User: The target is an ArsR family transcriptional regulator from the Rhizobium/Agrobacterium group.

Target sequence: MNNISLAEQPDFVETSAALLQAMANPARINILIILAEREVSVGPLSELVGLSQSALSQHLAKLRQAGLVSTRREAHTVYYICKSSAVLRILAILSEFYTKRTFFDT

Starting minibinder: SEEKAKELKKLIMKFGDLNNAYQKAKKKAEKSGGKDDKKEAEKLRKKRAKVLADILDLMAEAEAEAAANS

Folding the sequences together gives this model.
């Protein structure tokens, strides 16, 4: 099945739309780049991406709603991680662009 | 390549914009039931689908490029 035929299948398109809509934000791309490499809790993650914890939590909720990040609890700490293969493929391509620019420059 | 990475970012942002416009047009058509509103929603649906296909094609090209260089 070629990509134009796949892009006309409603279930595939709506699943892809949810993923891409969640990714179509520079801050969320930066968050995903970090979470693709390792799991991180909210405090350290907010420092890494330069967002308040409140703003970060709103972005994480959108990413979690879209299924792009998951959580793991250890004691009283919640860690976020991205294991979505579709996201990892997109990020692998995007990384050349972001490694040559500050990815907080969005 | 950096060129493909930059283009992919642009296409993802364009898809987000088209998806927002499509969802708005779809809701308007559902509320009005009008023929012109349904036609506009269908136009945007097709544009969104084409950008998705372009994203998939670009990803395939970038992945093939990386495999050839590895």
């Amino acid at each position: 099945m070629n990509n134009i035929s796949l892009a006309e299948q409603p279930d595939f398109v709506e699943t892809s739309a949810a993923l891409l809509q969640a990714m179509a934000n520079p801050a969320r791309i930066n968050i995903l780049i970090i979470l693709a490499e390792r799991e991180v809790s909210v405090g350290p993650l907010s420092e890494l991406v330069g967002l308040s914890q409140s703003a970060l939590s709103q972005h994480l909720a959108k990413l979690r709603q879209a299924g792009l990040v998951s959580t793991r609890r250890e004691a009283h700490t919640v860690y976020y991680i991205c294991k979505s293969s579709a996201v990892l493929r997109i990020l692998a391509i995007l990384s050349e662009f972001y490694t040559k620019r500050t990815f907080f420059d969005t | 390549s950096e060129e493909k990475a930059k283009e992919l970012k642009k296409l993802i942002m364009k898809f987000g914009d088209l998806n927002n416009a499509y969802q708005k047009a779809k809701k308007k058509a559902e509320k009005s039931g009008g023929k012109d509103d349904k036609k506009e929603a269908e136009k945007l649906r097709k544009k969104r689908a084409k950008v998705l296909a372009d994203i998939l094609d670009l990803m395939a090209e970038a992945e093939a490029e990386a495999a050839a260089n590895s």

Every structure and every effect on binding here comes from computation, with no experiment behind it.

What does the binder edit E63W do?

Model: It scores far below the starting design, which remains the current lead. E63, on binder helix 2, forms a salt bridge with target R89. Tryptophan removes the charge and adds bulk, and the mutant cannot be placed reliably on the target.

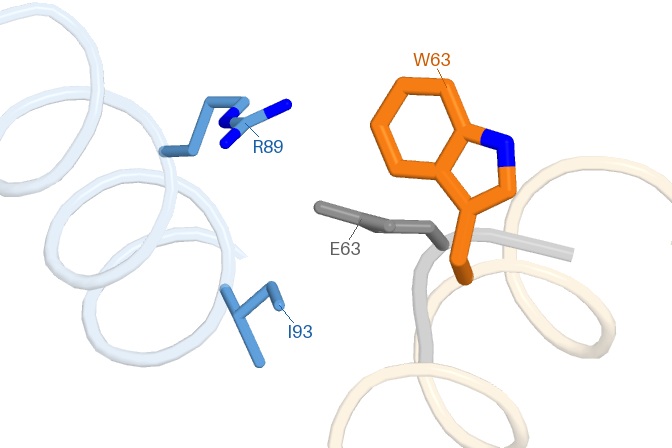
E63W is shown with the old side chain in gray, the new one in orange, and target R89 and I93 in blue. In every panel, a dashed line is a polar contact in that particular model; only those that persist from model to model count as bonds in the text.

User: What about R45P?

Model: Predicted binding is greatly reduced. R45 pairs with target E8, whereas proline makes no lasting contact and probably strains helix 2. A new contact between binder E2 and target F97 does not compensate.

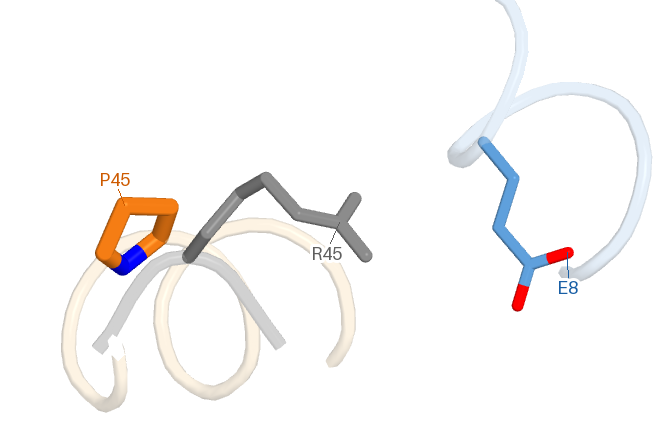
R45P is shown beside target E8.

User: How does N20T fare?

Model: It scores above the starting design and becomes the current lead. Both asparagine and threonine hydrogen-bond to target Q21 from helix 1, so the contacts alone do not explain the gain.

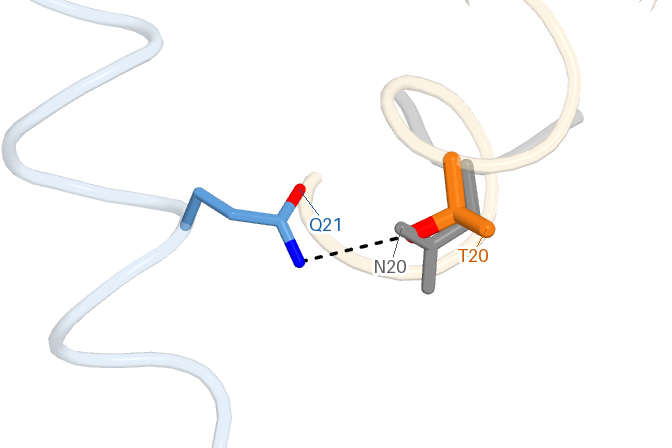
N20T is shown with target Q21.

User: And E63M, added to that design?

Model: This mutant scores far below the current lead. The salt bridge to target R89 is gone, and no dependable binding arrangement emerges. Since flexible methionine and bulky tryptophan both do badly, the lost negative charge is the likely common cause.

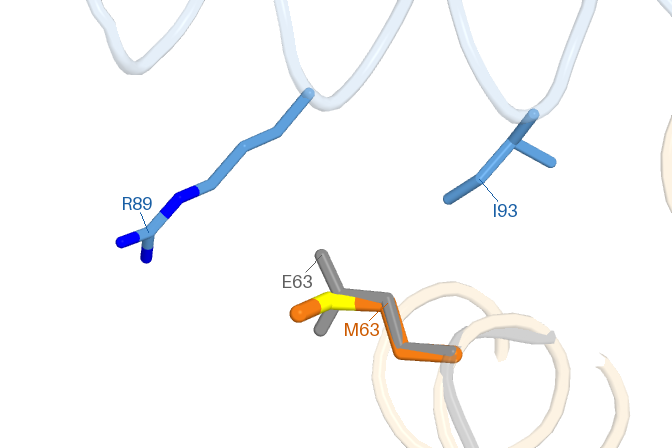
E63M appears near target R89 and I93.

User: What happens with M13K?

Model: Predicted binding is reduced, so methionine stays. From helix 1, M13 rests against target A24, N25 and P26, where a loop leads into a helix. Lysine finds no stable partner, and binder I12 also loses touch with target M23. This patch seems to prefer a nonpolar side chain to a charged tip.

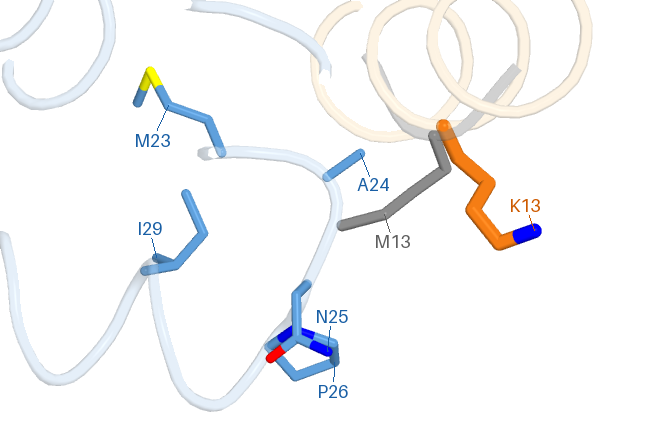
M13K is drawn with target M23, A24, N25 and P26.

User: How does R48F compare?

Model: It scores far below the current lead. R48 on helix 2 makes a salt bridge with target E14, and with phenylalanine the binder's placement becomes uncertain. An aromatic ring presumably leaves that acid without a suitable partner.

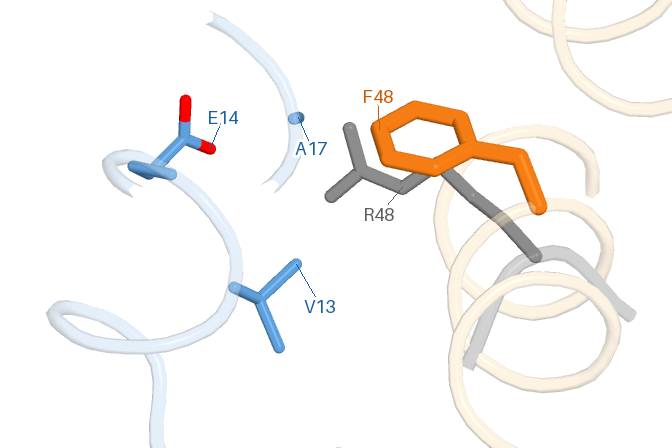
R48F is shown near target V13, E14 and A17.

User: What does K6Y do?

Model: Predicted binding is essentially unchanged, and K6 is retained. Lysine and tyrosine both lie against target F97 from helix 1, suggesting that a hydrocarbon stem and an aromatic ring serve about equally here.

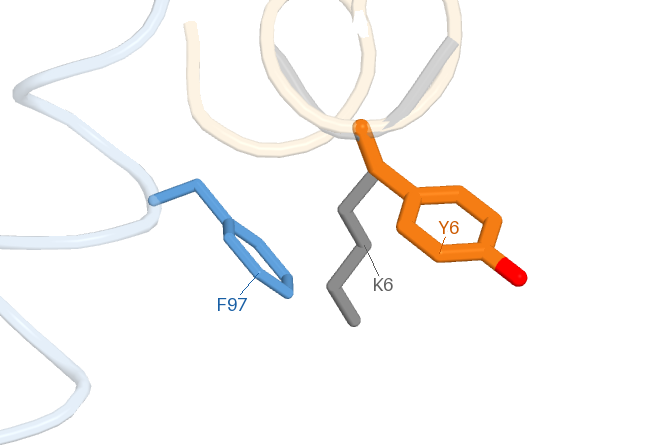
K6Y appears beside target F97.

User: And A62I?

Model: Predicted binding is sharply reduced. A62, late in helix 2, sits against target I93, while the mutant yields no trustworthy complex. Isoleucine is more hydrophobic, but its branched side chain may not fit where the two helices approach.

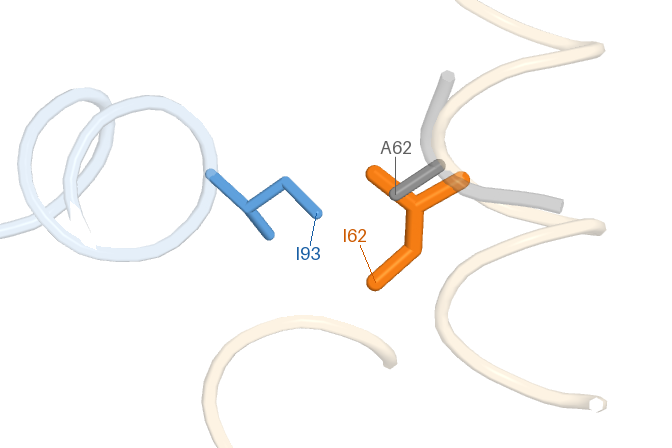
A62I is drawn with target I93.

User: What comes of A49Y?

Model: It scores far below the current lead. A49 on helix 2 only grazes target A7, and tyrosine leaves the binding mode unresolved. The ring may crowd the target's first helix, since a light contact need not mean spare room.

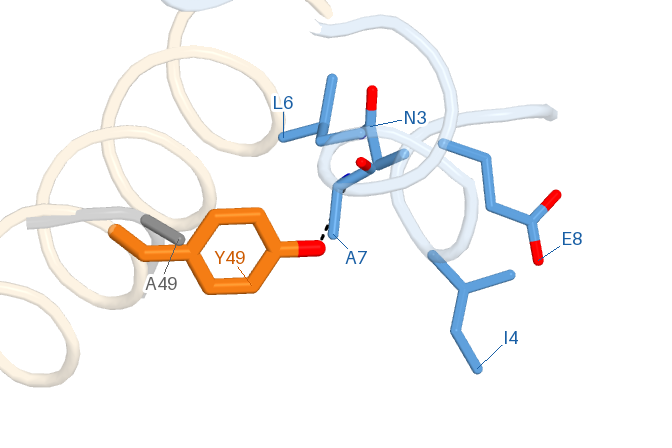
A49Y is shown near target I4, A7 and E8.

User: How about L8F?

Model: Predicted binding is greatly reduced. L8 on helix 1 nestles against target I93 and L94, but the phenylalanine mutant has no convincing fit. Both side chains are hydrophobic, so size or shape is the likelier problem.

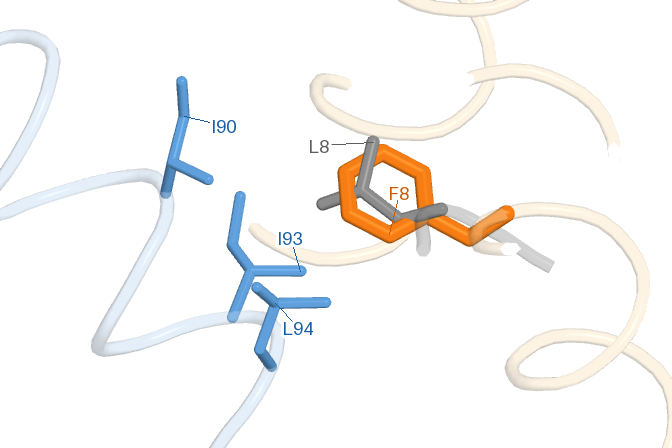
L8F appears with target I90, I93 and L94.

User: What is the effect of S1E?

Model: The mutant scores far below the current lead. S1, at the binder's N-terminal tip, has a backbone hydrogen bond with target E96. Glutamate holds no consistent contact, and binder K6 slips off target F97. Repulsion between the new acid and target E96 is a plausible cause.

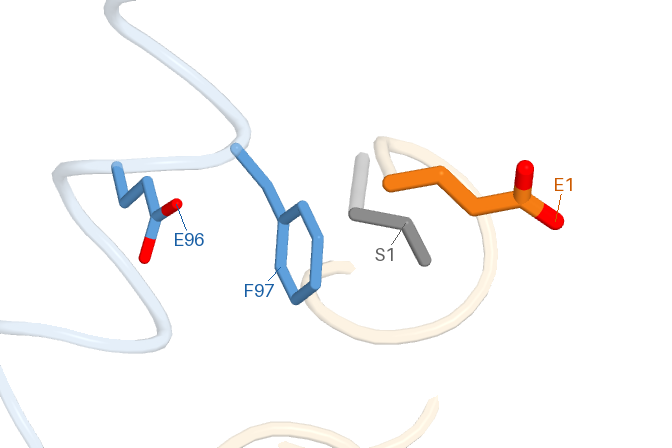
S1E is drawn beside target E96 and F97.

User: How does K9L fare?

Model: Predicted binding is improved, making N20T/K9L the current lead. In the previous lead, K9 on helix 1 leans on target F103 and hydrogen-bonds to its backbone. Leucine gives up that bond but touches both F97 and F103 of the target. A nonpolar side chain probably suits these aromatic neighbours better.

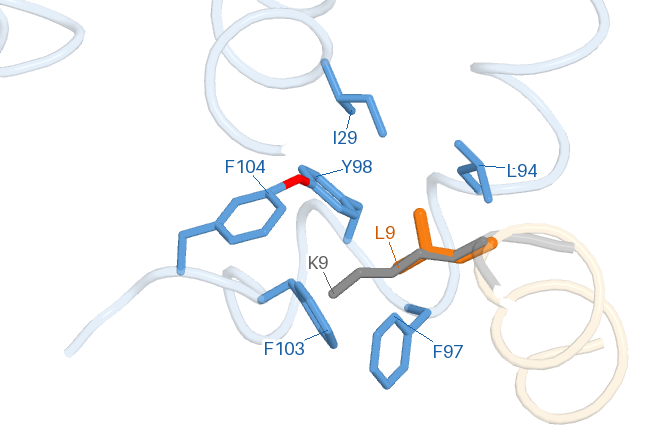
K9L is shown among target F97, Y98 and F103.

User: What about E2D?

Model: It scores about level with the current lead, so E2 stays. Glutamate, at the start of helix 1, contacts target F97, while the shorter aspartate contacts target K100 instead. The charge is preserved, and the exchange of partners appears to cost little.

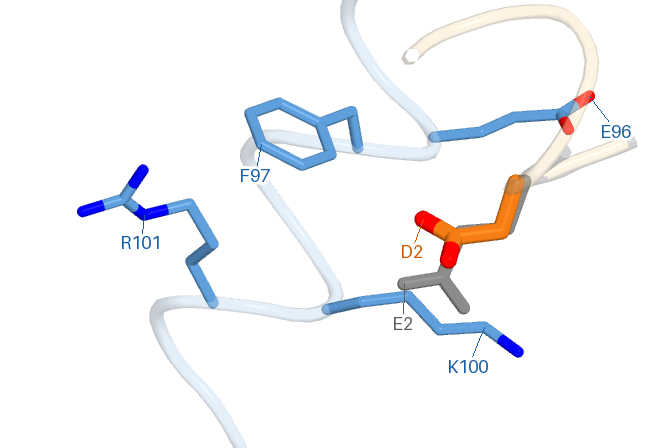
E2D appears near target F97 and K100.

User: And A5Y?

Model: Predicted binding is greatly reduced. A5 tucks against target L94 and F97 from helix 1, and with tyrosine no reliable complex is modelled. The space probably accommodates a methyl group but not a large ring.

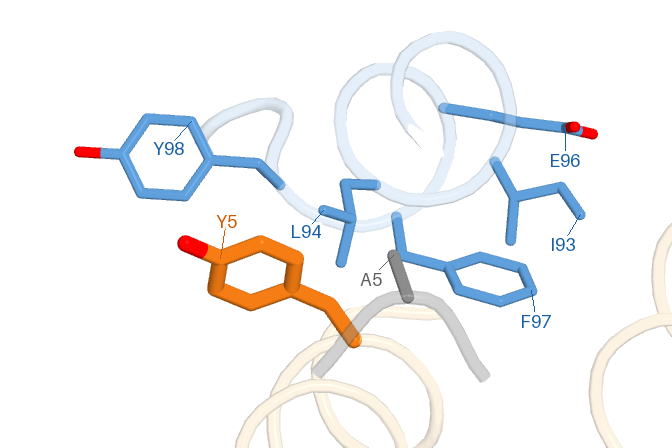
A5Y is drawn with target L94, F97 and Y98.

User: What does L52S do?

Model: It scores far below the current lead. L52 on helix 2 reaches target A7, F12, V13 and S16, and the serine mutant's position on the target is unclear. A small polar side chain likely leaves this mostly hydrophobic patch unfilled.

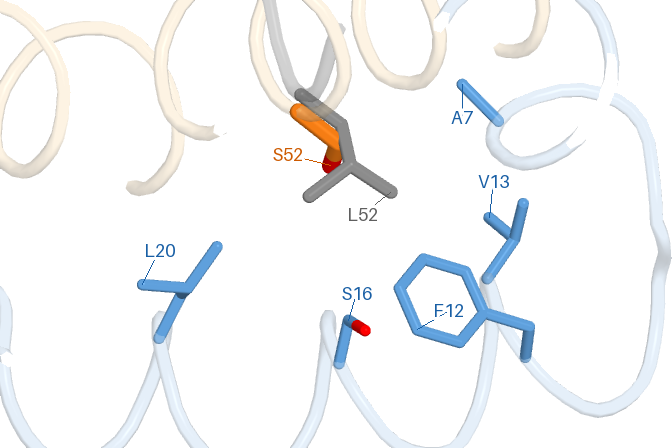
L52S is overlaid on the earlier design's pose, with target A7, F12, V13 and S16.

User: How does A53I compare?

Model: It scores above the current lead and is kept. Alanine on helix 2 touches only target I4, whereas isoleucine reaches both I4 and A7. The added hydrophobic packing seems to outweigh two lost packing contacts, binder L52 with target F12 and binder D57 with target N3.

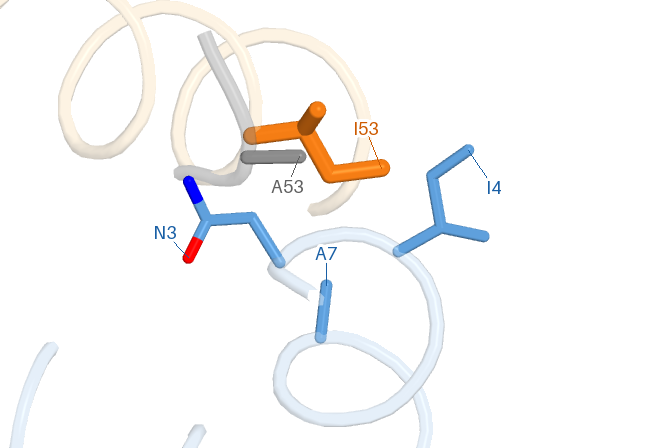
A53I is shown beside target N3, I4 and A7.

User: Which design is best overall?

Model: K9L/N20T/A53I, which scores far above the starting design and has a confidently predicted interface.

Its sequence is: SEEKAKELLKLIMKFGDLNTAYQKAKKKAEKSGGKDDKKEAEKLRKKRAKVLIDILDLMAEAEAEAAANS

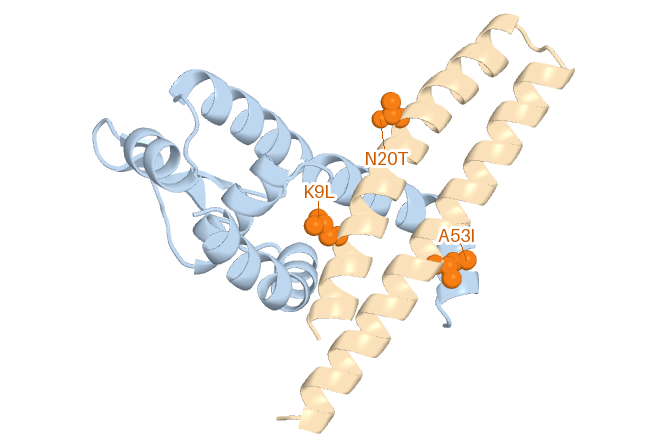
The whole complex shows the target in pale blue and the binder in pale orange, with the K9L/N20T/A53I side chains as orange spheres.

User: What does this target want from a binder?

Model: The predictions favor closely fitted hydrophobic side chains on both helices. On helix 1, binder A5, L8 and L9 cover target I93, L94 and F97, while binder I12, M13 and F15 meet the target stretch from A17 to P26. On helix 2, binder L52, I53, I55 and L56 engage the target's N-terminal helices, and binder M59 and A62 meet target I93.

They also favor matched polar partners: an acid at binder position 63 for target R89, arginine at 48 for target E14, and hydrogen-bonding side chains, binder N19 and T20, for target Q21. Binder positions 2 and 6 tolerate the one alternative tried at each.

Extra bulk is favored at binder position 53, but not in the edits tried at 5, 8, 49 or 62. The predictions also argue against proline at 45, serine at 52, lysine at 13, glutamate at 1, and trading the salt bridges at 48 or 63 for hydrophobic side chains.